# Mutating a minibinder against a fungal thioesterase domain

The target is a thioesterase domain-containing protein from Agaricomycetes.

Target sequence: MPTFNTENKKQRQRSDYPFFLSYRTRWSDNDQYAHVNNAVYYHLFDAVVNTYLIERCGLDPTKSEHIGLVVSSFCEFFSPLSFPDVLDLGLRVTKLGKSSVTYEVGVFKARTPDMDSGSEKTDSQSSPALDAPAAVGGYTHVFVDNTSRRSITMGDRMRSGLMRLTQADSGRASKL

Starting binder sequence: DDDLEEDEQEVEIEVGGHTILLKAEGLVDRRTGRLRAFRIETRDRSGASDAEIFAAQERAHRQFIARYPR

Here is the predicted structure of the unmutated complex.
Amino acid sequence: MPTFNTENKKQRQRSDYPFFLSYRTRWSDNDQYAHVNNAVYYHLFDAVVNTYLIERCGLDPTKSEHIGLVVSSFCEFFSPLSFPDVLDLGLRVTKLGKSSVTYEVGVFKARTPDMDSGSEKTDSQSSPALDAPAAVGGYTHVFVDNTSRRSITMGDRMRSGLMRLTQADSGRASKL
Amino acid sequence: DDDLEEDEQEVEIEVGGHTILLKAEGLVDRRTGRLRAFRIETRDRSGASDAEIFAAQERAHRQFIARYPR
């Protein structure tokens, strides 16, 4: 009974994600082995998802703690991260139902340009290690009514904002 | 070239007076014993709030990864 997909998430590219949040790691993100603690990845996912929901989907952070019931979560780890890495957290939606959404977060190590030299051609345009994700993970939300706890259809503003994350349509002609 | 094995654990997390049942599954590199991937499903939420379920997911993850070398 395989529970892991056969898709090779290691091959994700930054261009697969329409929205990014920059995150500077903290000393406390490291465990005692000098790597970002795996549990911190949950907080990274939550940070980029809720940032998007607040900025683009009308979530009011003063009125709700979390949006939706997390029914599952996952992560695949490809390379270690550590303080003081800066991370680029890419967000996309891989499945959008009437009452559910599955987020995928690509965790990429940001380049830390050395600003004290005559700014060499900052990013050698061929830094494949910086273009590959260090991890890909995410979770599935089901929208529920707070009282009955039954699934409900998400609101129009929420759905419209999430549809913008359903891959690769930034700048392309819309199919309205 | 990796030999990968599946591992699983059923987890109970108490939060906010609720007992939340979860199933954690992992893909383990047999050569090193390190965890390469995980998936955690909420099996029974027992009336818990969405915030409590998120906390339970995170705690289940923390317990699960502690089974494997760094």
């Amino acid at each position: 009974m395989p529970t892991f997909n056969t898709e090779n998430k290691k091959q994700r590219q930054r261009s697969d994600y329409p929205f990014f949040l920059s995150y500077r790691t903290r000393w406390s993100d490291n465990d005692q082995y000098a790597h970002v603690n795996n549990a911190v990845y949950y907080h990274l996912f939550d940070a980029v998802v809720n940032t998007y929901l607040i900025e683009r989907c009308g979530l009011d952070p003063t009125k709700s703690e979390h949006i939706g019931l997390v029914v599952s979560s996952f992560c695949e780890f490809f390379s270690p991260l550590s303080f003081p890495d800066v991370l680029d957290l890419g967000l996309r939606v891989t499945k959008l139902g009437k009452s559910s959404v599955t987020y995928e977060v690509g965790v990429f190590k940001a380049r830390t340009p050395d600003m004290d030299s005559g700014s060499e051609k900052t990013d050698s345009q061929s830094s494949p290690a910086l273009d590959a994700p260090a991890a890909v993970g995410g979770y599935t939300h089901v929208f529920v009514d707070n009282t009955s706890r039954r699934s409900i259809t998400m609101g129009d503003r929420m759905r419209s904002g999430l549809m913008r994350l359903t891959q690769a349509d930034s700048g392309r002609a819309s199919k309205l | 070239d990796d030999d990968l094995e599946e591992d699983e654990q059923e987890v109970e997390i108490e939060v906010g007076g609720h007992t939340i049942l979860l199933k954690a599954e992992g893909l383990v590199d047999r050569r090193t014993g390190r965890l390469r991937a995980f998936r955690i499903e909420t099996r029974d939420r027992s009336g818990a709030s969405d915030a409590e379920i998120f906390a339970a997911q995170e705690r289940a993850h923390r317990q699960f990864i502690a089974r494997y070398p760094r």

All structures and binding outcomes here come from computation, and none has been measured.

## Trial 1: Ala37→Leu

Ala37, on the binder's third strand, rests against target Phe4 and Glu76. Does mutating it to leucine favour or disfavour binding?

Result: It is predicted to disfavour binding, so the starting design remains the template, the best design so far. Leucine touches the same residues, and binder Leu35 gains contact with target Phe77. These contacts do not explain the loss.

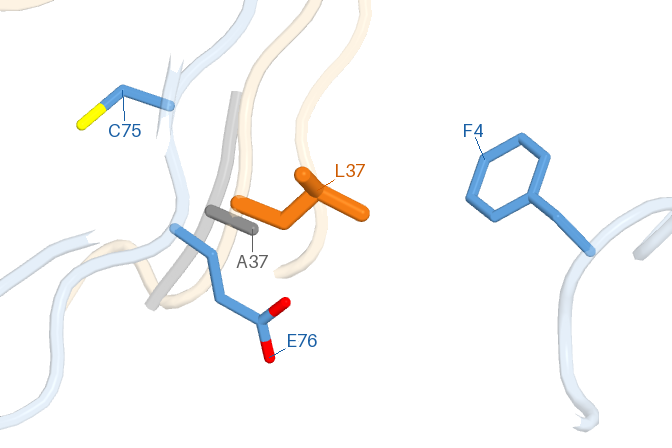
Ala37→Leu, with the old side chain in gray, the new one in orange, and target Phe4, Cys75 and Glu76 in blue. The close-ups each come from a single predicted structure, whose polar contacts are dashed; only those that persist from model to model count as bonds in the text.

## Trial 2: Phe38→Lys and Asp50→Gln

On the binder's third strand, Phe38 packs against target Phe74, Cys75 and Phe77. In its helix, Asp50 touches target Gly68. Imagine the template with lysine and glutamine in their places: how would its affinity compare?

Result: Predicted affinity is far lower, and both mutations are dropped. The binder cannot be placed reliably on the target, so there are no new contacts to interpret, and this trial alone cannot divide the blame.

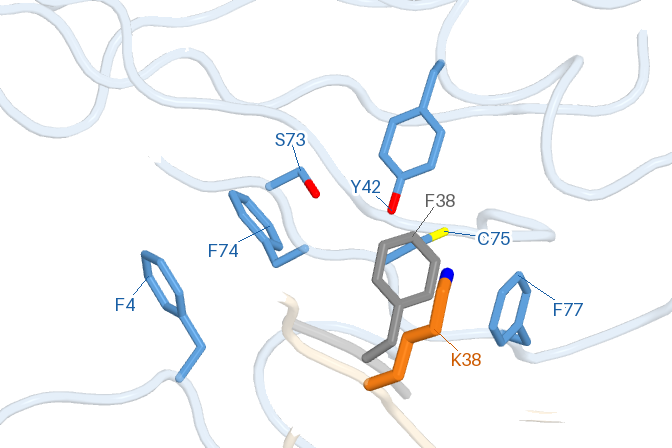
Phe38→Lys among target Tyr42, Phe74, Cys75 and Phe77.

## Trial 3: Phe38→Lys

Besides its side-chain packing, binder Phe38 forms a backbone hydrogen bond with target Cys75. If it alone became lysine, would binding suffer?

Result: Yes, predicted binding suffers greatly, and the template stays. The backbone bond survives, but packing against target Phe74, Cys75 and Phe77 disappears. Binder Thr42 also loses its hydrogen bond to target Val70, and binder Asp50 leaves target Gly68. A charged side chain probably suits this hydrophobic patch poorly, which could also account for trial 2.

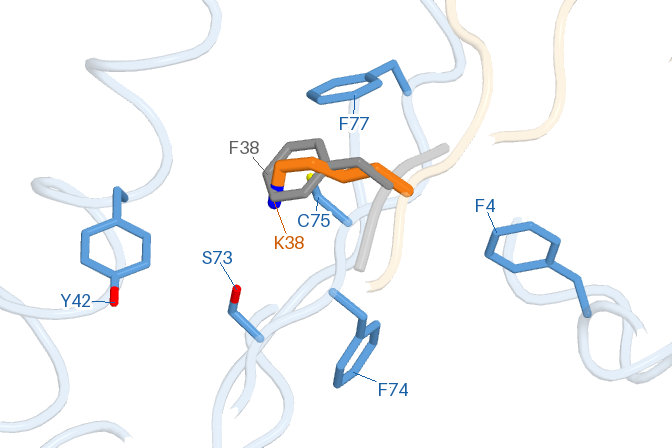
Phe38→Lys beside target Ser73, Phe74, Cys75 and Phe77.

## Trial 4: Ile65→Val

Ile65, late in the binder's helix, touches target Asn38. Does binding survive a mutation to valine intact?

Result: Yes, and it is predicted to improve, so Val65 enters the template. Valine still touches target Asn38. The shorter side chain may fit more comfortably, though the contacts show no clear cause.

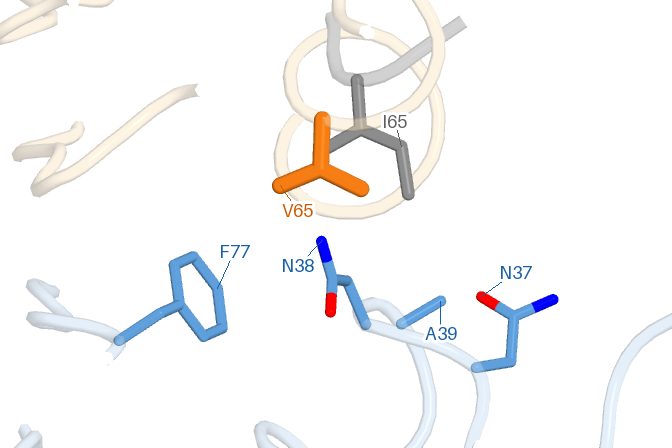
Ile65→Val near target Asn37, Asn38 and Ala39.

## Trial 5: Phe38→Trp and Gln57→Ala

In this template, binder Phe38 lies against target Cys75 and Phe77. Gln57, in the binder's helix, touches target Tyr42 and Val70 and hydrogen-bonds to Ser73. Does pairing tryptophan at 38 with alanine at 57 favour or disfavour binding?

Result: The pair strongly disfavours modelled binding and is discarded. Tryptophan adds contacts with target Tyr42, Ser73 and Phe74, but alanine loses the hydrogen bond and only grazes Tyr42. Binder Thr42 loses its bond to target Val70 and its packing against Val71. Removing the glutamine plausibly costs more than the larger ring supplies, although neither mutation is isolated.

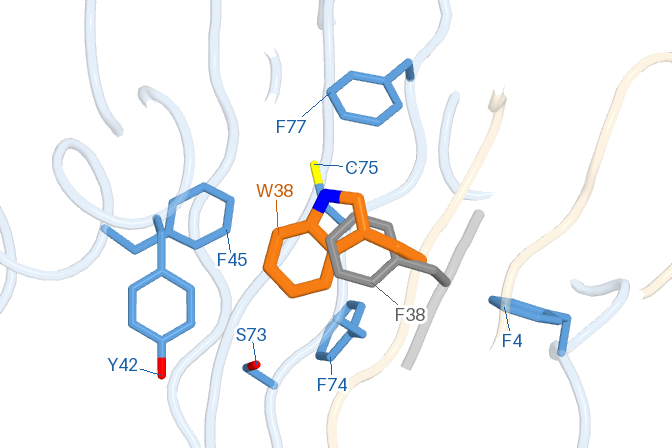
Phe38→Trp among target Tyr42, Phe45, Cys75 and Phe77.

## Trial 6: Ile40→Val and Ala51→Val

Ile40, on the binder's third strand, pairs its backbone with target Ser73, while Ala51 in the binder's helix just brushes target His66. How would affinity compare with valine at both positions?

Result: Predicted affinity is roughly unchanged, and the template is kept. Both valines repeat the earlier contacts, and binder Arg70 gains packing against target Asp31. Valine shares isoleucine's preference for strands, which may explain the tolerance at 40.

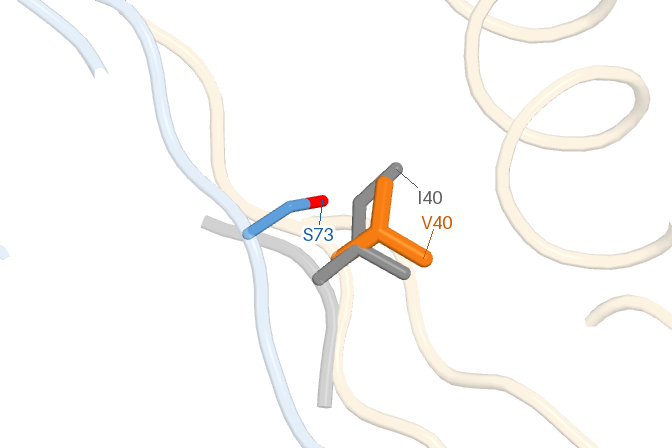
Ile40→Val opposite target Ser73.

## Trial 7: Ile40→Tyr

Binder Ile40 meets the target through its backbone bond with Ser73. If it became tyrosine, would binding suffer?

Result: Yes, computed binding is far weaker, so isoleucine stays. The new ring reaches target Tyr42 and the backbone bond persists, but nearby contacts shift. Target Val70 exchanges contacts with binder Thr42 and Gln57 for ones with binder Arg45, Asp50 and Phe54, and binder Glu58 loses target His43. The bulky ring seems to disturb how strand and helix sit on the target.

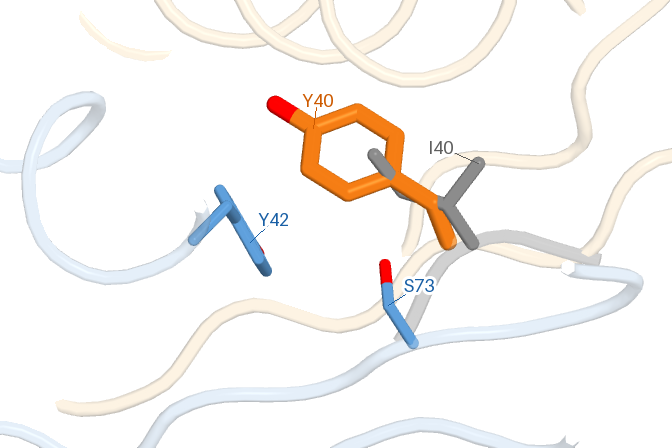
Ile40→Tyr with target Tyr42 and Ser73.

## Trial 8: Phe38→Trp and Arg70→Asn

Binder Phe38 contacts target Cys75 and Phe77. Arg70, at the binder's C terminus, forms a salt bridge with target Asp31, leans on Tyr33, and hydrogen-bonds to Asn38 and the Val36 backbone. Does binding survive tryptophan at 38 and asparagine at 70?

Result: Yes, predicted binding improves, and both mutations join the template. Tryptophan keeps the old contacts and adds target Tyr42, Phe45, Ser73 and Phe74. Asparagine hydrogen-bonds to target Asp31 and Asn38 and touches Asn37. Fuller aromatic packing and a compact polar terminus may each help, but the credit cannot be separated. Since tryptophan is accommodated here, Gln57→Ala becomes the likelier cause of the loss in trial 5.

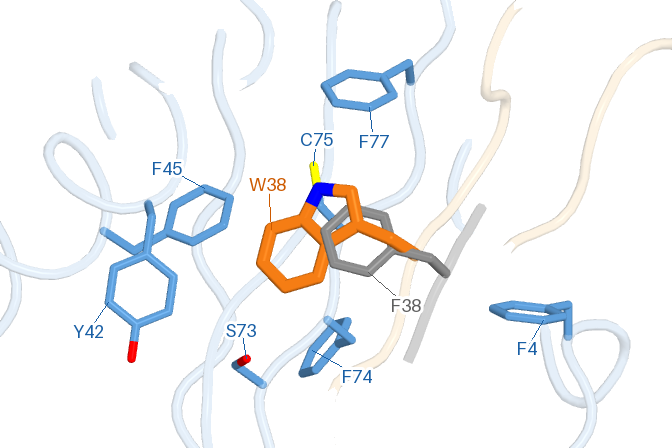
Phe38→Trp surrounded by target Tyr42, Phe45, Ser73, Phe74, Cys75 and Phe77.

## Trial 9: Asn70→Thr

The binder's terminal Asn70 hydrogen-bonds to target Asp31 and Asn38. Does threonine here favour or disfavour binding?

Result: It is predicted to do neither, and asparagine remains. Threonine keeps the bond to target Asp31, loses those to Asn38 and gains a backbone bond to His35. Binder Asp50 now bonds to target His66, and binder Pro69 touches target Tyr33. One set of polar contacts apparently substitutes for another.

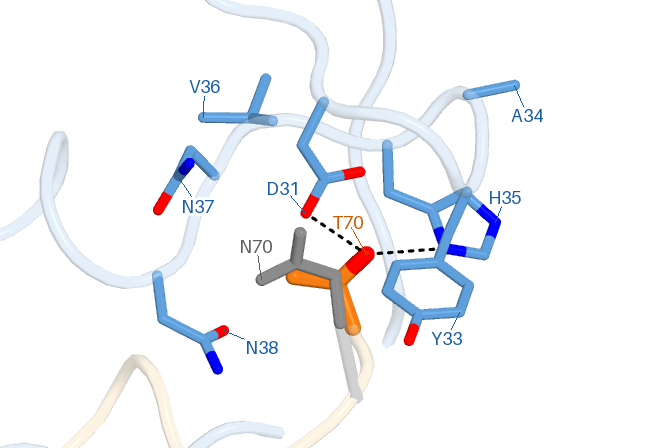
Asn70→Thr beside target Asp31, His35, Asn37 and Asn38.

## Trial 10: His61→Ile

His61, in the binder's helix, sits against target Ala39 and Tyr42. Imagine a binder that differs from the template only by isoleucine here: how would its affinity compare?

Result: Predicted affinity is higher, making this the new template. Isoleucine keeps both partners. Binder Phe54 gains a backbone hydrogen bond to target Tyr42, and binder Arg62 and Pro69 reach target Ala39 and Tyr33 respectively, while binder Asn70 loses some contacts. A nonpolar side chain probably matches the target's methyl group and aromatic ring better than histidine does.

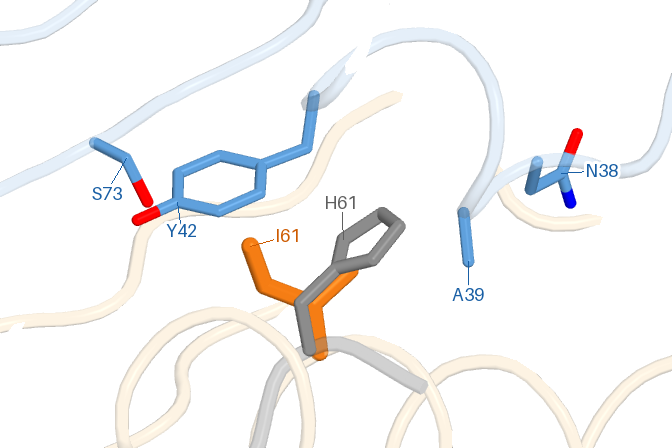
His61→Ile facing target Ala39 and Tyr42.

## Trial 11: Ile40→Tyr

Binder Ile40 still pairs with the backbone of target Ser73, now in a template containing Trp38, Ile61 and Asn70. Would binding suffer with tyrosine at 40 in this setting?

Result: Yes, predicted binding again falls sharply, and the mutation is rejected. Tyrosine packs against target Tyr42 and Ser73 and hydrogen-bonds to Tyr42, and binder Gln57 gains bonds too. However, binder Thr42 loses its bond to target Val70 and its packing against Val71, and binder Ile53 leaves Val70. As in trial 7, the added contacts seem unable to repay the disruption.

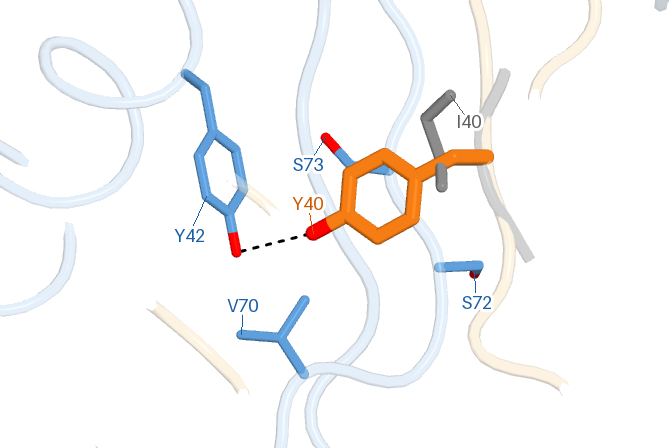
Ile40→Tyr near target Tyr42, Val70 and Ser73.

## Trial 12: Glu6→Lys

Glu6, on the binder's first strand, only skims target Met1 and Pro2. Does binding survive reversing its charge with lysine?

Result: Yes, modelled binding is intact but no better, so the template stays. Lysine grazes target Met1, and binder Glu25 gains a hydrogen bond to target Thr3. The position is probably too peripheral for its charge to matter.

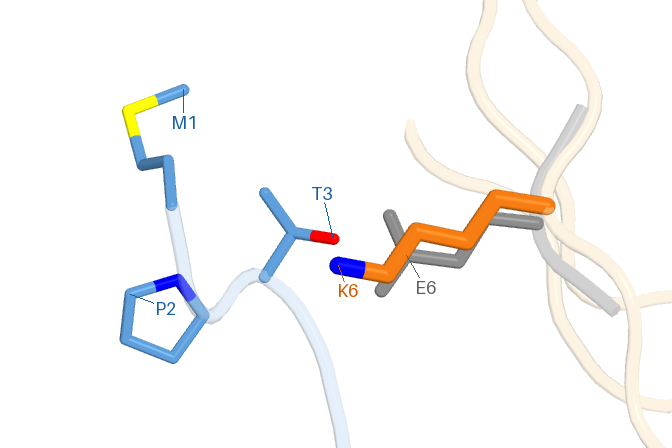
Glu6→Lys near target Met1, Pro2 and Thr3.

## Trial 13: Glu6→Gly and Ile53→Val

Binder Glu6 lies at the fringe, by target Met1 and Pro2, while Ile53 in the binder's helix packs against target Leu69 and Val70. Does shrinking them to glycine and valine favour or disfavour binding?

Result: It does neither in the prediction, and neither mutation is kept. Glycine remains marginal, and valine holds target Leu69 but loses Val70, suggesting that this last contact is dispensable.

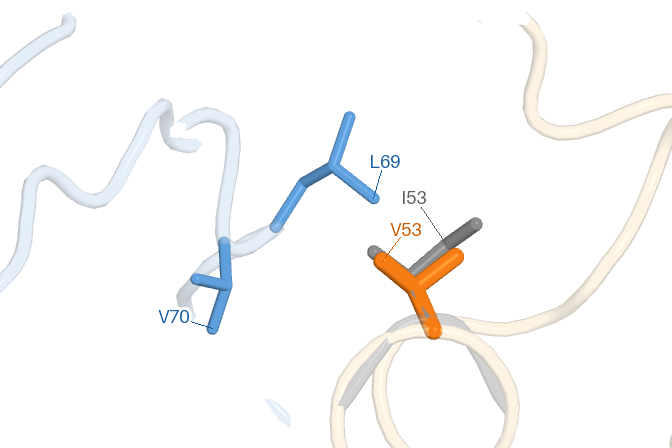
Ile53→Val beside target Leu69 and Val70.

## Trial 14: Glu58→Asp

Glu58, in the binder's helix, touches target Tyr42 and His43 and hydrogen-bonds to the latter. How would a version with aspartate compare?

Result: Its computed affinity is comparable, and glutamate stays. Aspartate makes the same contacts, so the shorter acid apparently has enough reach. Binder Phe54 gains target His43, while binder Trp38 loses target Phe45.

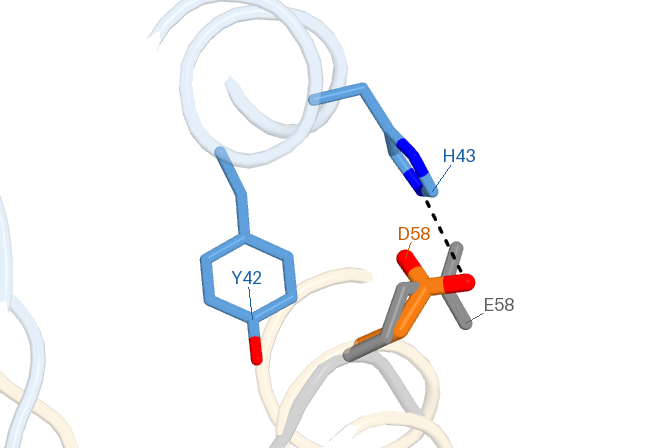
Glu58→Asp with target Tyr42 and His43.

## Trial 15: Ser49→Gln

Ser49, in the loop before the binder's helix, scarcely reaches target Leu69. If it became glutamine, would binding suffer?

Result: No, binding is expected to hold steady, and the template is unchanged. Glutamine makes the same glancing contact, so its extra length seems to find nothing useful.

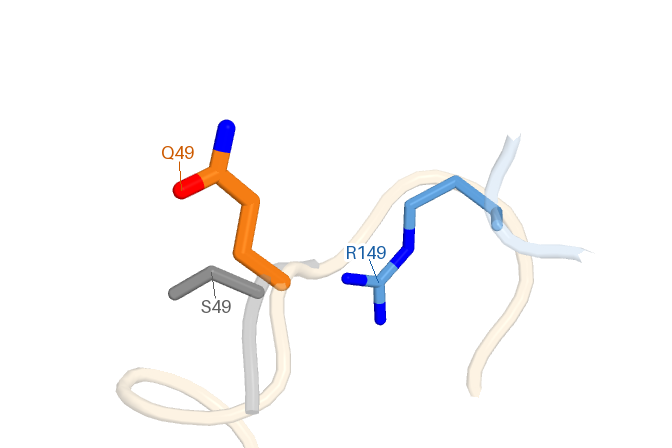
Ser49→Gln shown with target Arg149.

## Trial 16: Pro69→Trp

Pro69, in the binder's tail, rests on target Tyr33. Does binding survive a mutation to tryptophan intact?

Result: Yes, predicted binding is about the same, and proline is retained. Tryptophan also rests on target Tyr33 and finds no other partner, which may be why its size brings no benefit.

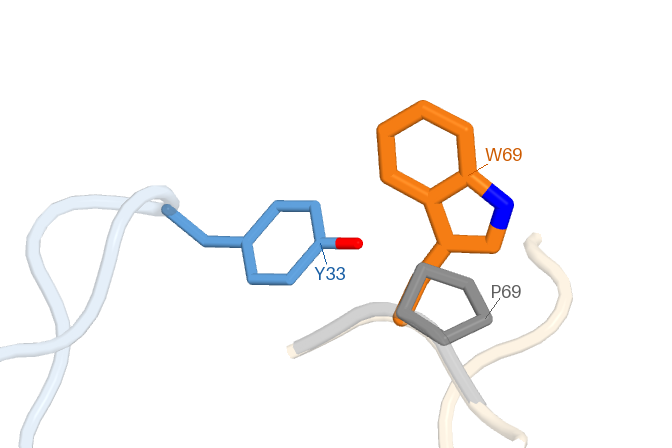
Pro69→Trp beside target Tyr33.

## Trial 17: Gly47→Glu and Ile53→Met

Gly47, in a binder loop, lightly touches target Arg149, and binder Ile53 contacts target Leu69 and Val70. Do glutamate at 47 and methionine at 53 favour or disfavour binding?

Result: Together they are predicted to do neither, so the template stands. Glutamate forms no salt bridge with target Arg149, and methionine keeps only Leu69. Binder Thr42 shifts its hydrogen bond from the backbone of target Val70 to that of Val71, which binder Gln57 also engages, and binder Phe54 reaches target His43. These gains may offset the losses.

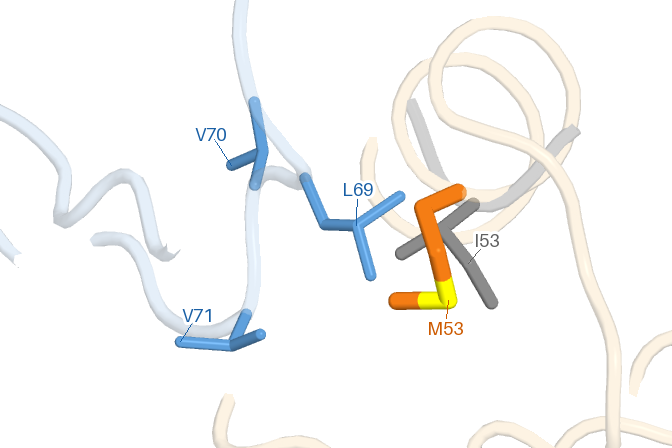
Ile53→Met near target Leu69, Val70 and Val71.

## What this target wants from a binder

The best design carries Phe38→Trp, His61→Ile, Ile65→Val and Arg70→Asn. It is predicted to bind far better than the start, with a confidently modelled interface.

Final binder sequence: DDDLEEDEQEVEIEVGGHTILLKAEGLVDRRTGRLRAWRIETRDRSGASDAEIFAAQERAIRQFVARYPN

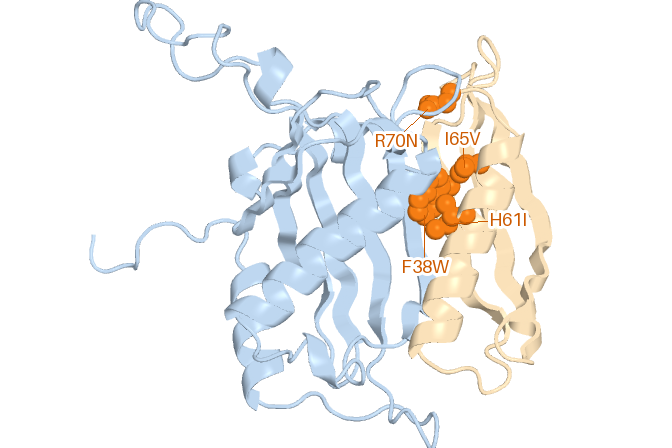
The final complex, with the target in pale blue, the binder in pale orange and the side chains that differ from the start as orange spheres.

The predictions favour a binder strand whose positions 36, 38, 40 and 42 pair with the backbones of target Phe77, Cys75, Ser73 and Val71. Along it, they prefer a large aromatic residue at 38, alanine over leucine at 37, and isoleucine or valine at 40.

In the binder's helix, Phe54, Gln57, Glu58 and Ile61 gather around target Tyr42. The models favour nonpolar isoleucine at 61, the smaller valine at 65 and, by inference, a hydrogen-bonding glutamine at 57. Either acid serves at 58, and several aliphatic side chains at 53. At binder position 70, asparagine and threonine suit the target loop around Asp31 about equally, while the mutations tried at 6, 47, 49, 51 and 69 change little.

The predictions argue most strongly against lysine at 38, tyrosine at 40 and probably alanine at 57. Wherever these designs can be placed on the target, binder Thr42 loses its hydrogen bond to target Val70 without forming a replacement, so a mutation's new contacts are best weighed against what it disturbs nearby.